Improving a minibinder against a RimJ/RimL family N-acetyltransferase

The starting design is a 75-residue minibinder that lays its N-terminal loop across a RimJ/RimL family protein N-acetyltransferase from Alphaproteobacteria, with its strands and helices resting alongside. Every structure and change in binding described here is predicted by computation, not measured.

Target sequence: MDYSFETDRLTVTHWRADLADPEARRALELTLPGILAPETTAFLPPHMQLGAAAEAATWIDARAAESDVCLVKTHDDMLLGLLILFVADEDERMVVRIGYLLDQAQWGKGYASELLAGLVDWCRGQVQSGGKPMELIGGVEADNGASIRVLEKAGFALEGDTSTDTNRYYHLQVE

Starting binder: SRPPPLFVWYVPLNGKGPLIPASDIYRRLDELGLDADPEEILRELREFLRERGATEERAEEIAREYLEAWRRRNR

Predicted structure:
């Protein structure tokens, strides 16, 4: 599964091809530190932080070893951020836990909602084409009403059994 | 302007294997407390992560990263 799709304003592609091409890999290493600026990553775990620009190659290798990562770009090839997916291939379905980060300069433009909707549409297409059913999971902090509304608008529903005082987990079944 | 929707982040414990929410790691650190000996905190956190499927090397890496980050957040 390559998780590659387009939306009205976004081109989303799995970075596998970029990492395999030395020229594309180098370009990403030069561009990515601007995306991973502290103001963009402030609310993310320590391992998502980039201490120095020279660490970009190591950061990329670490993410590639643990997740499926897509480059999120405008149609004219400007990098806006990353879609980061934690995928488990279970007996009855693929379970996909969703993360993303967007350049702080691009916030407030509806890109996160557009990205999520595009991913959902892509997953529906995969299952309609004979792919294994998928379960999409978005976790949010309980007091984050904006994130909850985005998930609900995309068709996700609260799953109470796994939710806590601080974290809510929203699920979408794609069958 | 307000940030885009933020999802709960998961920390992989062994390649693409088991995941733990980052918030669970911070909760464990809060239970251990700022007054505890740092070497004891590292030992306890490594064990906590190992119990959840982390390799020994990965547990050490995560424990050190999170102890440092947690101290910055709490002084």
């Amino acid at each position: 599964m390559d998780y590659s799709f387009e939306t009205d304003r976004l081109t989303v592609t799995h970075w596998r091809a970029d990492l395999a091409d030395p020229e594309a890999r180098r370009a990403l290493e030069l561009t990515l530190p601007g995306i991973l600026a502290p103001e963009t990553t402030a609310f993310l775990p320590p391992h998502m932080q980039l201490g120095a620009a020279a660490e970009a190659a190591t950061w990329i290798d670490a993410r590639a070893a643990e997740s499926d990562v897509c480059l999120v770009k405008t149609h004219d090839d400007m990098l806006l951020g990353l879609l980061i997916l934690f995928v488990a291939d279970e007996d009855e379905r693929m379970v996909v836990r969703i993360g993303y980060l967007l350049d702080q300069a691009q916030w407030g433009k509806g890109y996160a909602s557009e990205l999520l909707a595009g991913l959902v549409d892509w997953c529906r297409g995969q299952v309609q084409s004979g792919g294994k059913p998928m379960e999409l999971i978005g976790g949010v902090e309980a007091d984050n009403g904006a994130s909850i509304r985005v998930l609900e608008k995309a068709g996700f529903a609260l799953e109470g059994d796994t939710s806590t005082d601080t974290n809510r987990y929203y699920h979408l079944q794609v069958e | 302007s307000r940030p885009p929707p933020l999802f709960v982040w998961y920390v992989p414990l062994n390649g693409k294997g088991p995941l733990i929410p980052a918030s669970d790691i911070y909760r464990r650190l809060d239970e251990l407390g700022l007054d505890a000996d740092p070497e004891e905190i590292l030992r306890e956190l490594r064990e906590f992560l190992r119990e959840r499927g982390a390799t020994e090397e990965r547990a050490e890496e995560i424990a050190r990263e999170y102890l440092e980050a947690w101290r910055r957040r709490n002084r």

In the binder's loop, Phe7 sits among target Ile98, Gly99, Tyr100, Val140 and Leu151. Binder Val8 pairs its backbone with target Gly139, and binder Trp9 fills a largely nonpolar site around target Leu44, Met48 and Ile84. The binder's third helix covers target Pro45 and Pro46. Each mutant is built from, and compared with, the best binder so far, called the incumbent.

The first mutant is Pro5Tyr+Leu6Glu+Phe7Leu. The proline touches target Ser147, the leucine target Phe43, and the phenylalanine the pocket around target Ile98. When these mutations are applied, contact with the target should strengthen, and this becomes the incumbent. Binder Tyr5 reaches target Tyr100, Ala112, Ala146 and Val150, the Glu6 backbone hydrogen-bonds to target Asn144 and Ser147, and Leu7 stays in the pocket. Extra burial by the tyrosine ring may help, though the three effects cannot be separated.

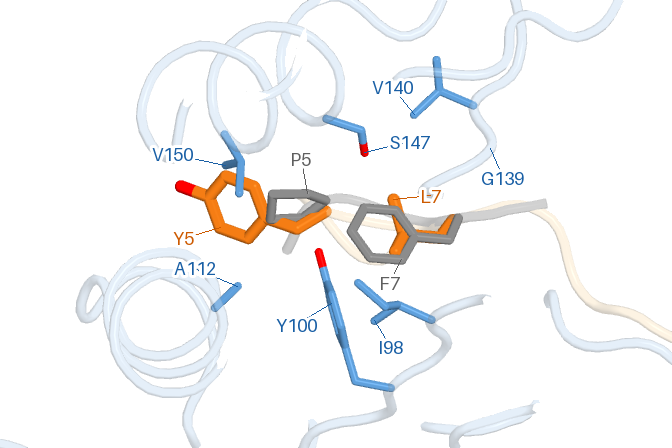
Phe7Leu and Pro5Tyr, with old side chains gray and new ones orange, near target Ile98, Tyr100 and Val150 in blue. These views use one predicted model apiece and draw its polar contacts as dashes; the discussion ignores those that don't recur across predictions.

Tyr5Pro+Glu6Gly+Leu7Phe revisits the same residues, which lie against target Val150, Ser147 and Ile98 respectively. Predicted affinity for this variant goes down. The proline only grazes target Glu141, and binder Pro3 and Pro4 leave target Trp107. Removing the tyrosine while adding a flexible glycine probably loosens the loop.

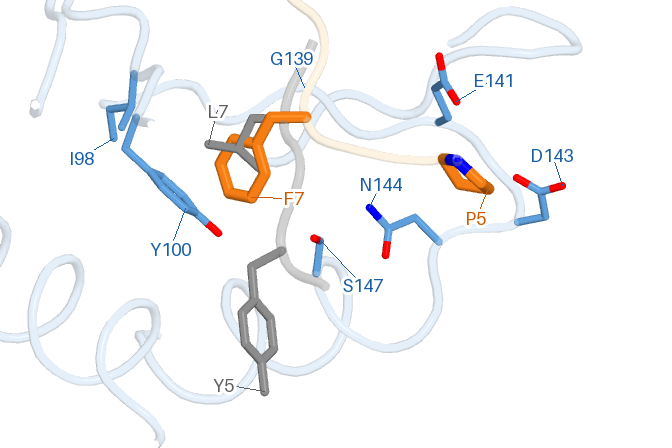
Leu7Phe and Tyr5Pro with target Ile98, Tyr100, Glu141 and Ser147.

Leu7Ser+Tyr10Trp+Pro12Leu changes the pocket leucine, a tyrosine on target Phe86, Arg97 and Tyr169, and a proline on target Glu66 and Phe86. The combination likely disfavors complex formation strongly. No reliable bound structure emerges, so contacts cannot explain it, although a small polar serine is a poor match for a hydrophobic pocket.

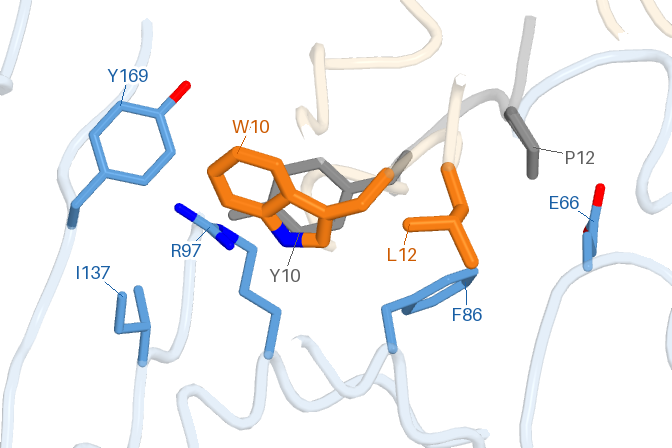
Tyr10Trp and Pro12Leu with target Glu66, Phe86, Arg97 and Tyr169.

In Trp9Phe+Lys16Arg+Tyr66Phe, the original tryptophan fills the site at target Met48, the lysine lies on target Glu66, and the tyrosine hydrogen-bonds to target His47. Following these mutations, modelled binding is reduced. Binder Phe9 keeps the tryptophan's neighbors and Arg16 gains a salt bridge to target Asp68, but hydrogen bonds to target His47 disappear. A new salt bridge may not repay the cost of stripping water from its charges.

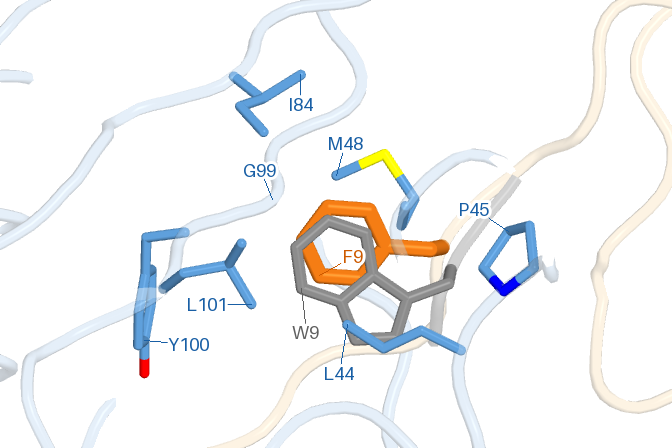
Trp9Phe with target Leu44, Pro45, Met48 and Ile84.

Glu6Lys+Glu65Asp alters one glutamate whose backbone binds target Asn144 and Ser147 and another that rests on target Pro46. In a word, the prediction is neutral, and the incumbent stays. The lysine keeps those backbone bonds and pairs with target Glu141, while binder Arg2 leaves target Phe43. Tolerance of a charge reversal suggests that position 6 works mainly through its backbone.

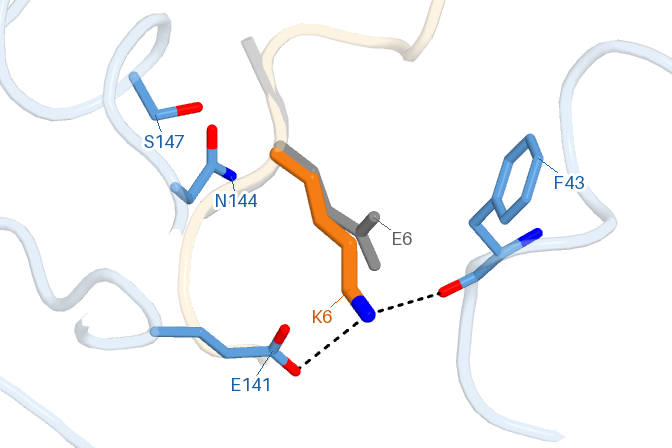
Glu6Lys with target Phe43, Glu141, Asn144 and Ser147.

Glu6Leu+Val8Asp+Trp9Phe replaces that backbone-bonded glutamate, a valine on target Gly139, Val140 and Asn167, and the tryptophan by target Met48. With these changes, contact with the target should weaken. The aspartate hydrogen-bonds to target Tyr169 but no longer touches target Val140 or Asn167, and the leucine lacks the bond to target Asn144. Putting a charge where valine was packed is a plausible cost.

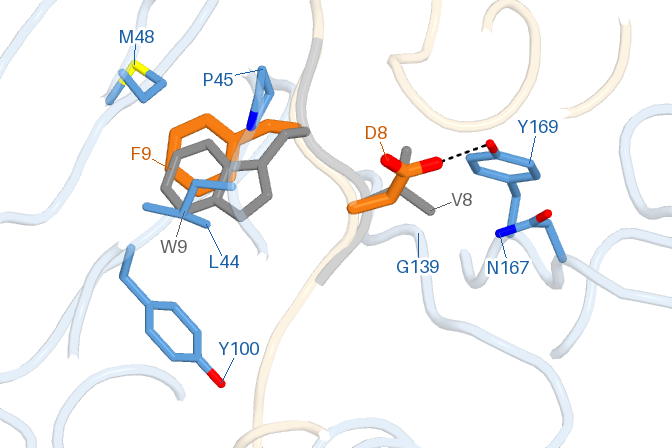
Trp9Phe and Val8Asp with target Met48, Gly139, Asn167 and Tyr169.

Leu7Phe+Trp9Phe changes two residues that both touch target Tyr100. Predicted affinity falls sharply. Binder Phe7 adds target Val140, but Phe9 loses target Ile84, Gly99, Tyr100 and Leu101. The larger residue at position 7 may keep its neighbor from seating fully.

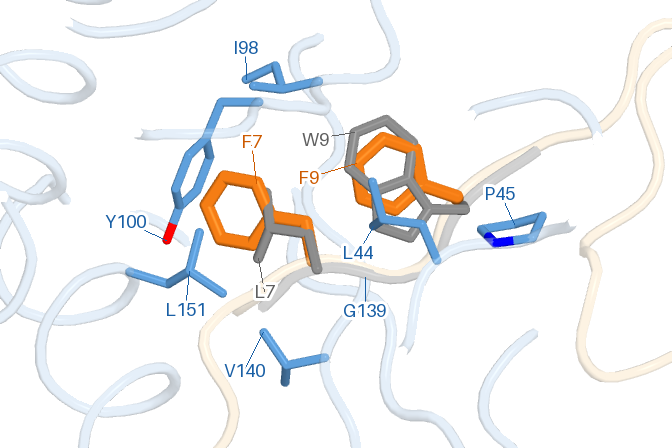
Trp9Phe and Leu7Phe with target Leu44, Ile98, Tyr100 and Leu151.

Tyr5Thr+Glu6His+Tyr10Val replaces residues whose backbones bond to target Tyr100, Ser147 and His47 respectively. This set likely disfavors complex formation. The binder shifts, those bonds vanish, the threonine meets target Trp107, and the valine only brushes target Tyr169. The short branched side chains probably cannot cover the surfaces that the rings did.

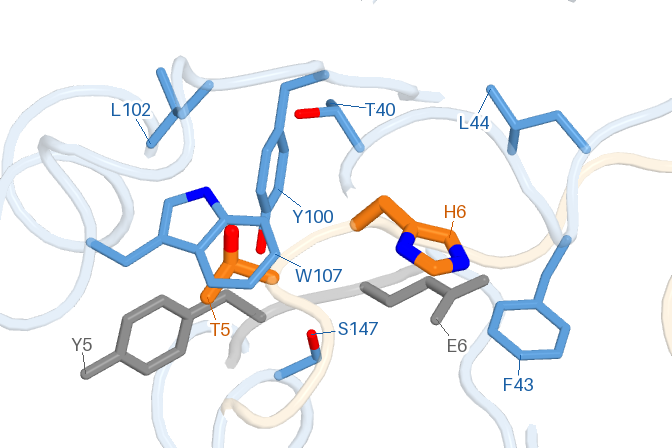
Tyr5Thr and Glu6His with target Phe43, Leu44, Tyr100 and Trp107.

Pro3Ala+Leu7Tyr+Arg27Lys alters a proline on target Phe43 and Trp107, the pocket leucine, and an arginine bonded to target Thr166. After these mutations, computed binding is greatly reduced. The tyrosine loses target Ile98 and Leu151, and the lysine finds no lasting partner. A bulky ring with a hydroxyl seems ill suited to this pocket.

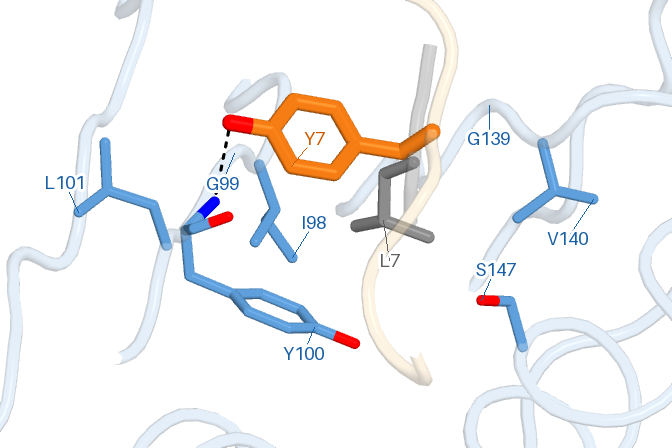
Leu7Tyr with target Ile98, Tyr100 and Val140.

Pro3Ala+Tyr10His repeats the proline mutation and replaces the tyrosine on target Phe86, Arg97 and Tyr169. The one-word forecast is neutral, so neither is kept. The histidine trades broader packing for a hydrogen bond to target Tyr169, and the alanine backbone bonds to target Asn144. Since Pro3Ala is tolerated here, the previous loss more likely came from Leu7Tyr or Arg27Lys.

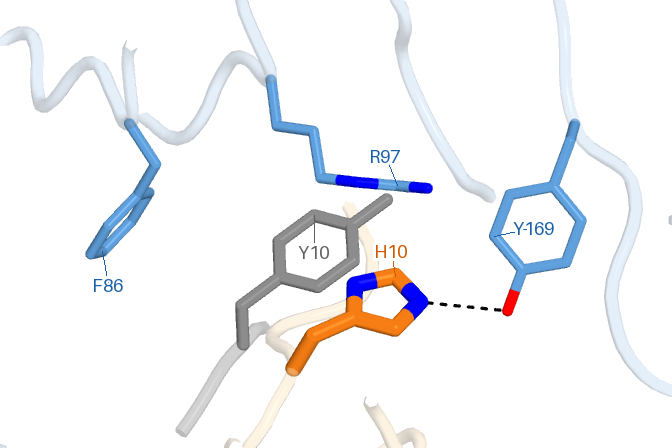
Tyr10His with target Phe86, Arg97 and Tyr169.

Glu6Gln+Ala22Lys+Tyr26His changes the glutamate by target Ser147, an alanine on target Pro45, and a tyrosine skimming target Pro46. Once these are in place, contact with the target should weaken. The glutamine and lysine both hydrogen-bond to the backbone of target Phe43, but the histidine has no stable contact, and bonds to target His47 and Thr166 are lost elsewhere. Those losses may outweigh the gains.

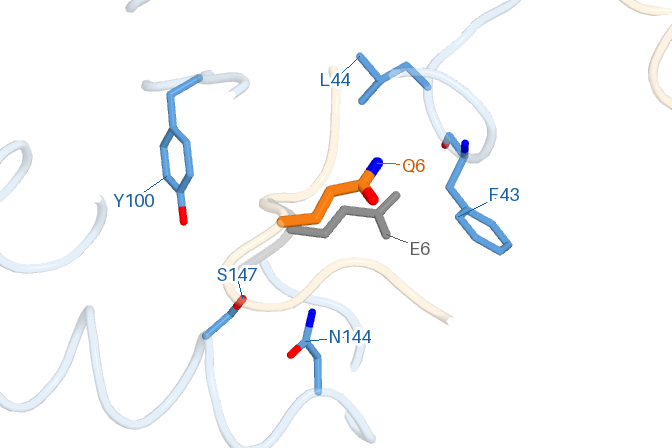
Glu6Gln with target Phe43, Leu44, Asn144 and Ser147.

Val8Ile+Pro12Asn+Ser23Trp replaces the valine paired with target Gly139, the proline on target Phe86, and a serine bonded to target Asn167. Predicted affinity drops. The tryptophan lies on target Pro45 and Pro46, the binder moves, and the loop's original backbone bonds to target Gly139, Tyr100 and Asn144 break, though binder Pro4 picks up target Tyr100. Added bulk may push the loop out of alignment.

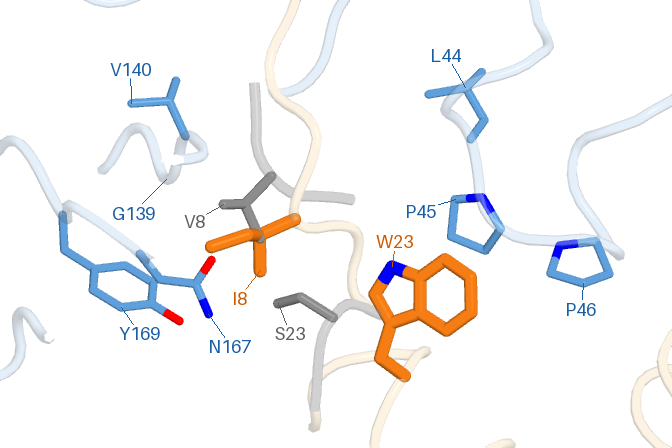
Val8Ile and Ser23Trp with target Pro45, Pro46, Gly139 and Asn167.

Trp9Phe+Tyr66Phe changes the tryptophan by target Met48 and the tyrosine bonded to target His47. The pair likely favors complex formation, and it gives the new incumbent. Binder Phe9 exchanges target Tyr100 for target Phe86, while binder Phe66 stays on target Pro45 and Pro46 without the hydrogen bond. Plain nonpolar rings may suit these surfaces better. The earlier mutant with this pair differed only by Lys16Arg, which points to that arginine as the cause of its decline, despite the salt bridge.

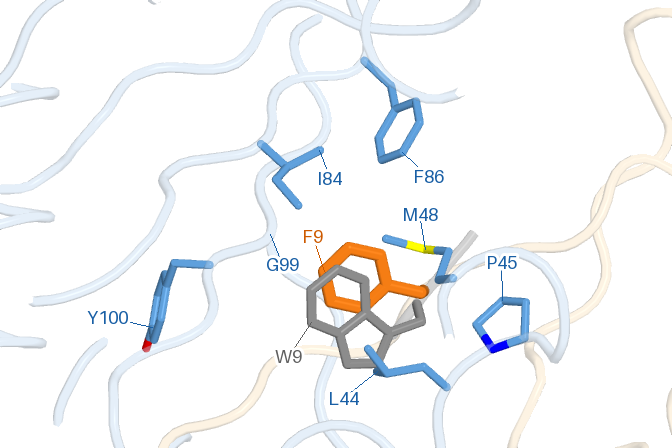
Trp9Phe with target Met48, Ile84, Phe86 and Tyr100.

Glu6Leu+Leu7Met+Tyr10Met alters the glutamate bonded to target Ser147, the pocket leucine, and the tyrosine on target Arg97 and Tyr169. Following these mutations, expected binding is reduced. Binder Leu6 now meets target Tyr100 and Leu151, Met7 pairs with target Gly139, and Met10 makes little contact. The loop appears to slip by one residue, perhaps because the new leucine competes for the pocket.

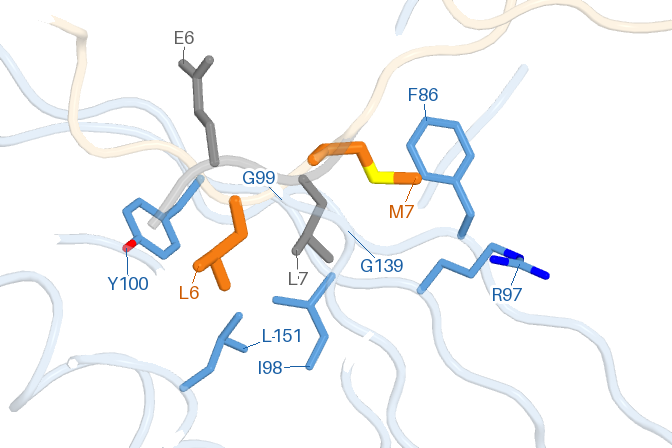
Glu6Leu and Leu7Met, with the old binder overlaid on the new pose, near target Ile98, Tyr100, Gly139 and Leu151.

Glu6Met+Leu7Phe+Val8Arg replaces consecutive residues that contact target Ser147, Ile98 and Gly139 respectively. Summed up briefly, the prediction is much worse. Yet the phenylalanine touches more of the pocket, and the arginine forms a salt bridge with target Glu141. The contacts do not explain the result, though crowding or a partly buried charge could.

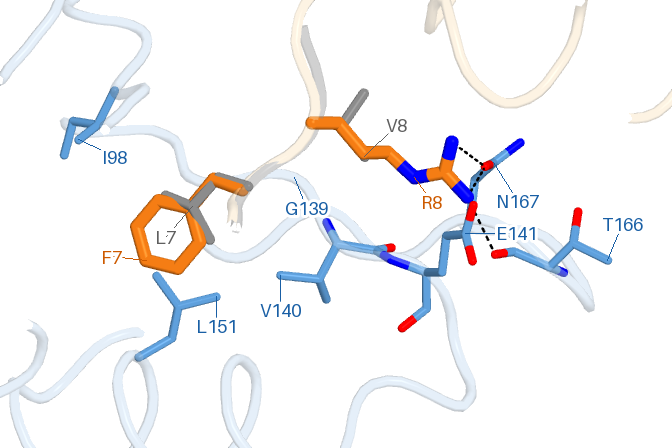
Leu7Phe and Val8Arg with target Ile98, Glu141, Leu151 and Asn167.

Ser1Gly+Val8Phe+Ala22Ser changes a serine grazing target Phe43, the valine on target Gly139 and Val140, and the alanine on target Pro45. When these are applied, contact with the target should strengthen, and the mutant becomes the incumbent. Binder Phe8 keeps the backbone pairing and spreads onto target Glu141, Asn167 and Tyr169. Binder Ser22 hydrogen-bonds to the backbone of target Phe43, while the glycine remains peripheral. The ring and the hydroxyl are both plausible contributors.

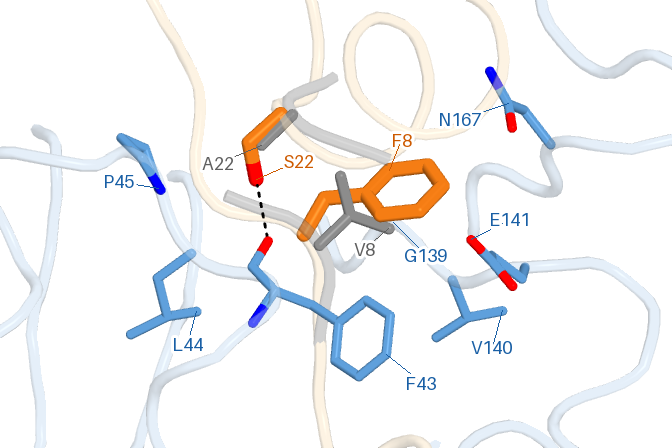
Val8Phe and Ala22Ser with target Phe43, Pro45, Gly139 and Asn167.

Arg2Gln+Pro18Gly+Ser23Asn replaces an arginine salt-bridged to target Glu141 and Asp143, a proline without a regular target partner, and a serine on target Glu141. Predicted affinity goes down. The asparagine hydrogen-bonds to target Glu141, but the glutamine hardly reaches the surface. Losing the positive charge beside this acidic patch is the likeliest reason.

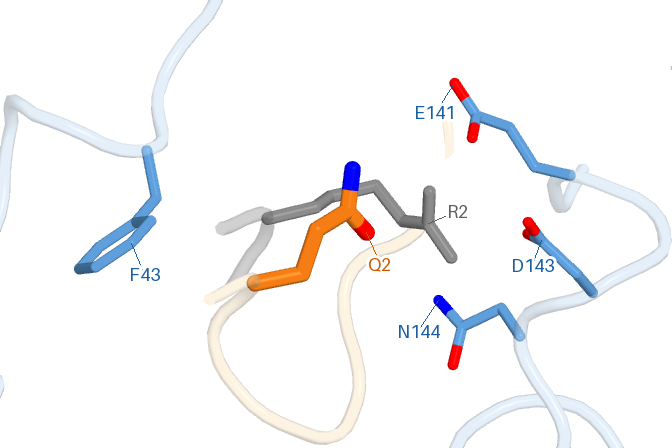
Arg2Gln with target Phe43, Glu141, Asp143 and Asn144.

Arg2Tyr+Pro4Phe+Leu19Asp changes the same arginine, a proline on target Trp107, and a leucine on target Arg97. These mutations likely disfavor complex formation by a wide margin. Neither the tyrosine nor the aspartate settles on the target, the phenylalanine leaves target Trp107, and binder Tyr5 loses target Ala112. Lost charge pairing and lost packing probably compound each other.

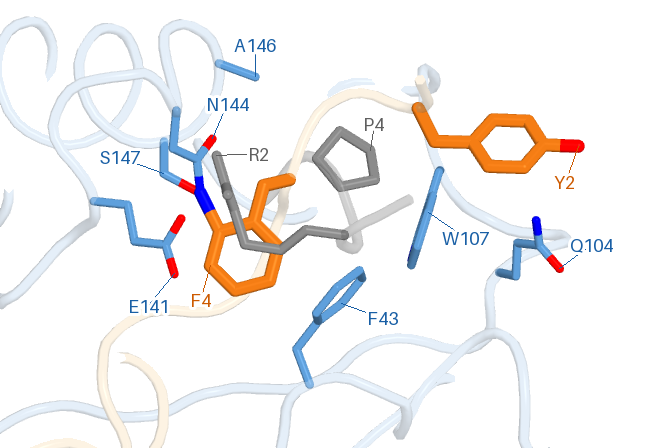
Pro4Phe and Arg2Tyr with target Phe43, Trp107, Glu141 and Ser147.

The best design overall carries Ser1Gly+Pro5Tyr+Leu6Glu+Phe7Leu+Val8Phe+Trp9Phe+Ala22Ser+Tyr66Phe. It is predicted to bind far better than the start, and its interface is modelled with confidence.

Final binder: GRPPYELFFYVPLNGKGPLIPSSDIYRRLDELGLDADPEEILRELREFLRERGATEERAEEIAREFLEAWRRRNR

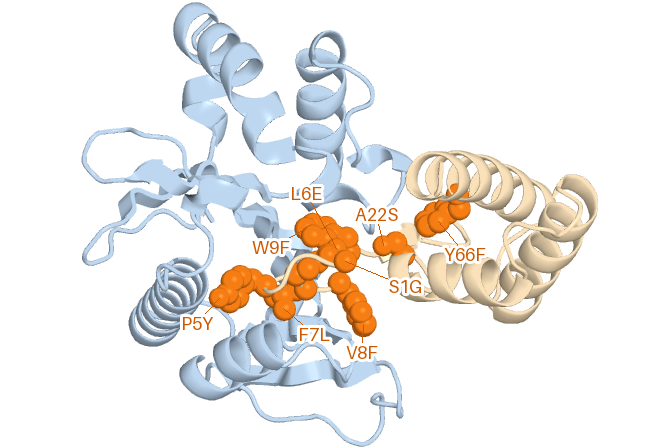
The final complex, with the target pale blue, the binder pale orange, and side chains that differ from the start as orange spheres.

The predictions favor a binder whose N-terminal loop carries the interface, held by backbone hydrogen bonds to target Tyr100, Gly139, Asn144 and Ser147. Along that loop they prefer arginine at position 2 beside target Glu141 and Asp143, proline at 4 on target Trp107, and tyrosine at 5 against target Ala146 and Val150. Position 6 appears to accept either charge. Leucine suits position 7 in the pocket of target Ile98 and Leu151, followed by phenylalanines at 8, across target Val140 and Tyr169, and at 9, by target Met48 and Ile84. Support comes from an aromatic residue at binder position 10, serine at 22, and phenylalanine at 66 over target Pro45 and Pro46.

Because mutations came in groups, most single-position preferences are inferences. With that caution, the predictions argue against aromatic or polar residues at binder position 7, a charge at 8, small residues at 5, arginine at 16, removing the charge at 2, and any change that displaces the loop's backbone pairing, even if it adds contacts elsewhere.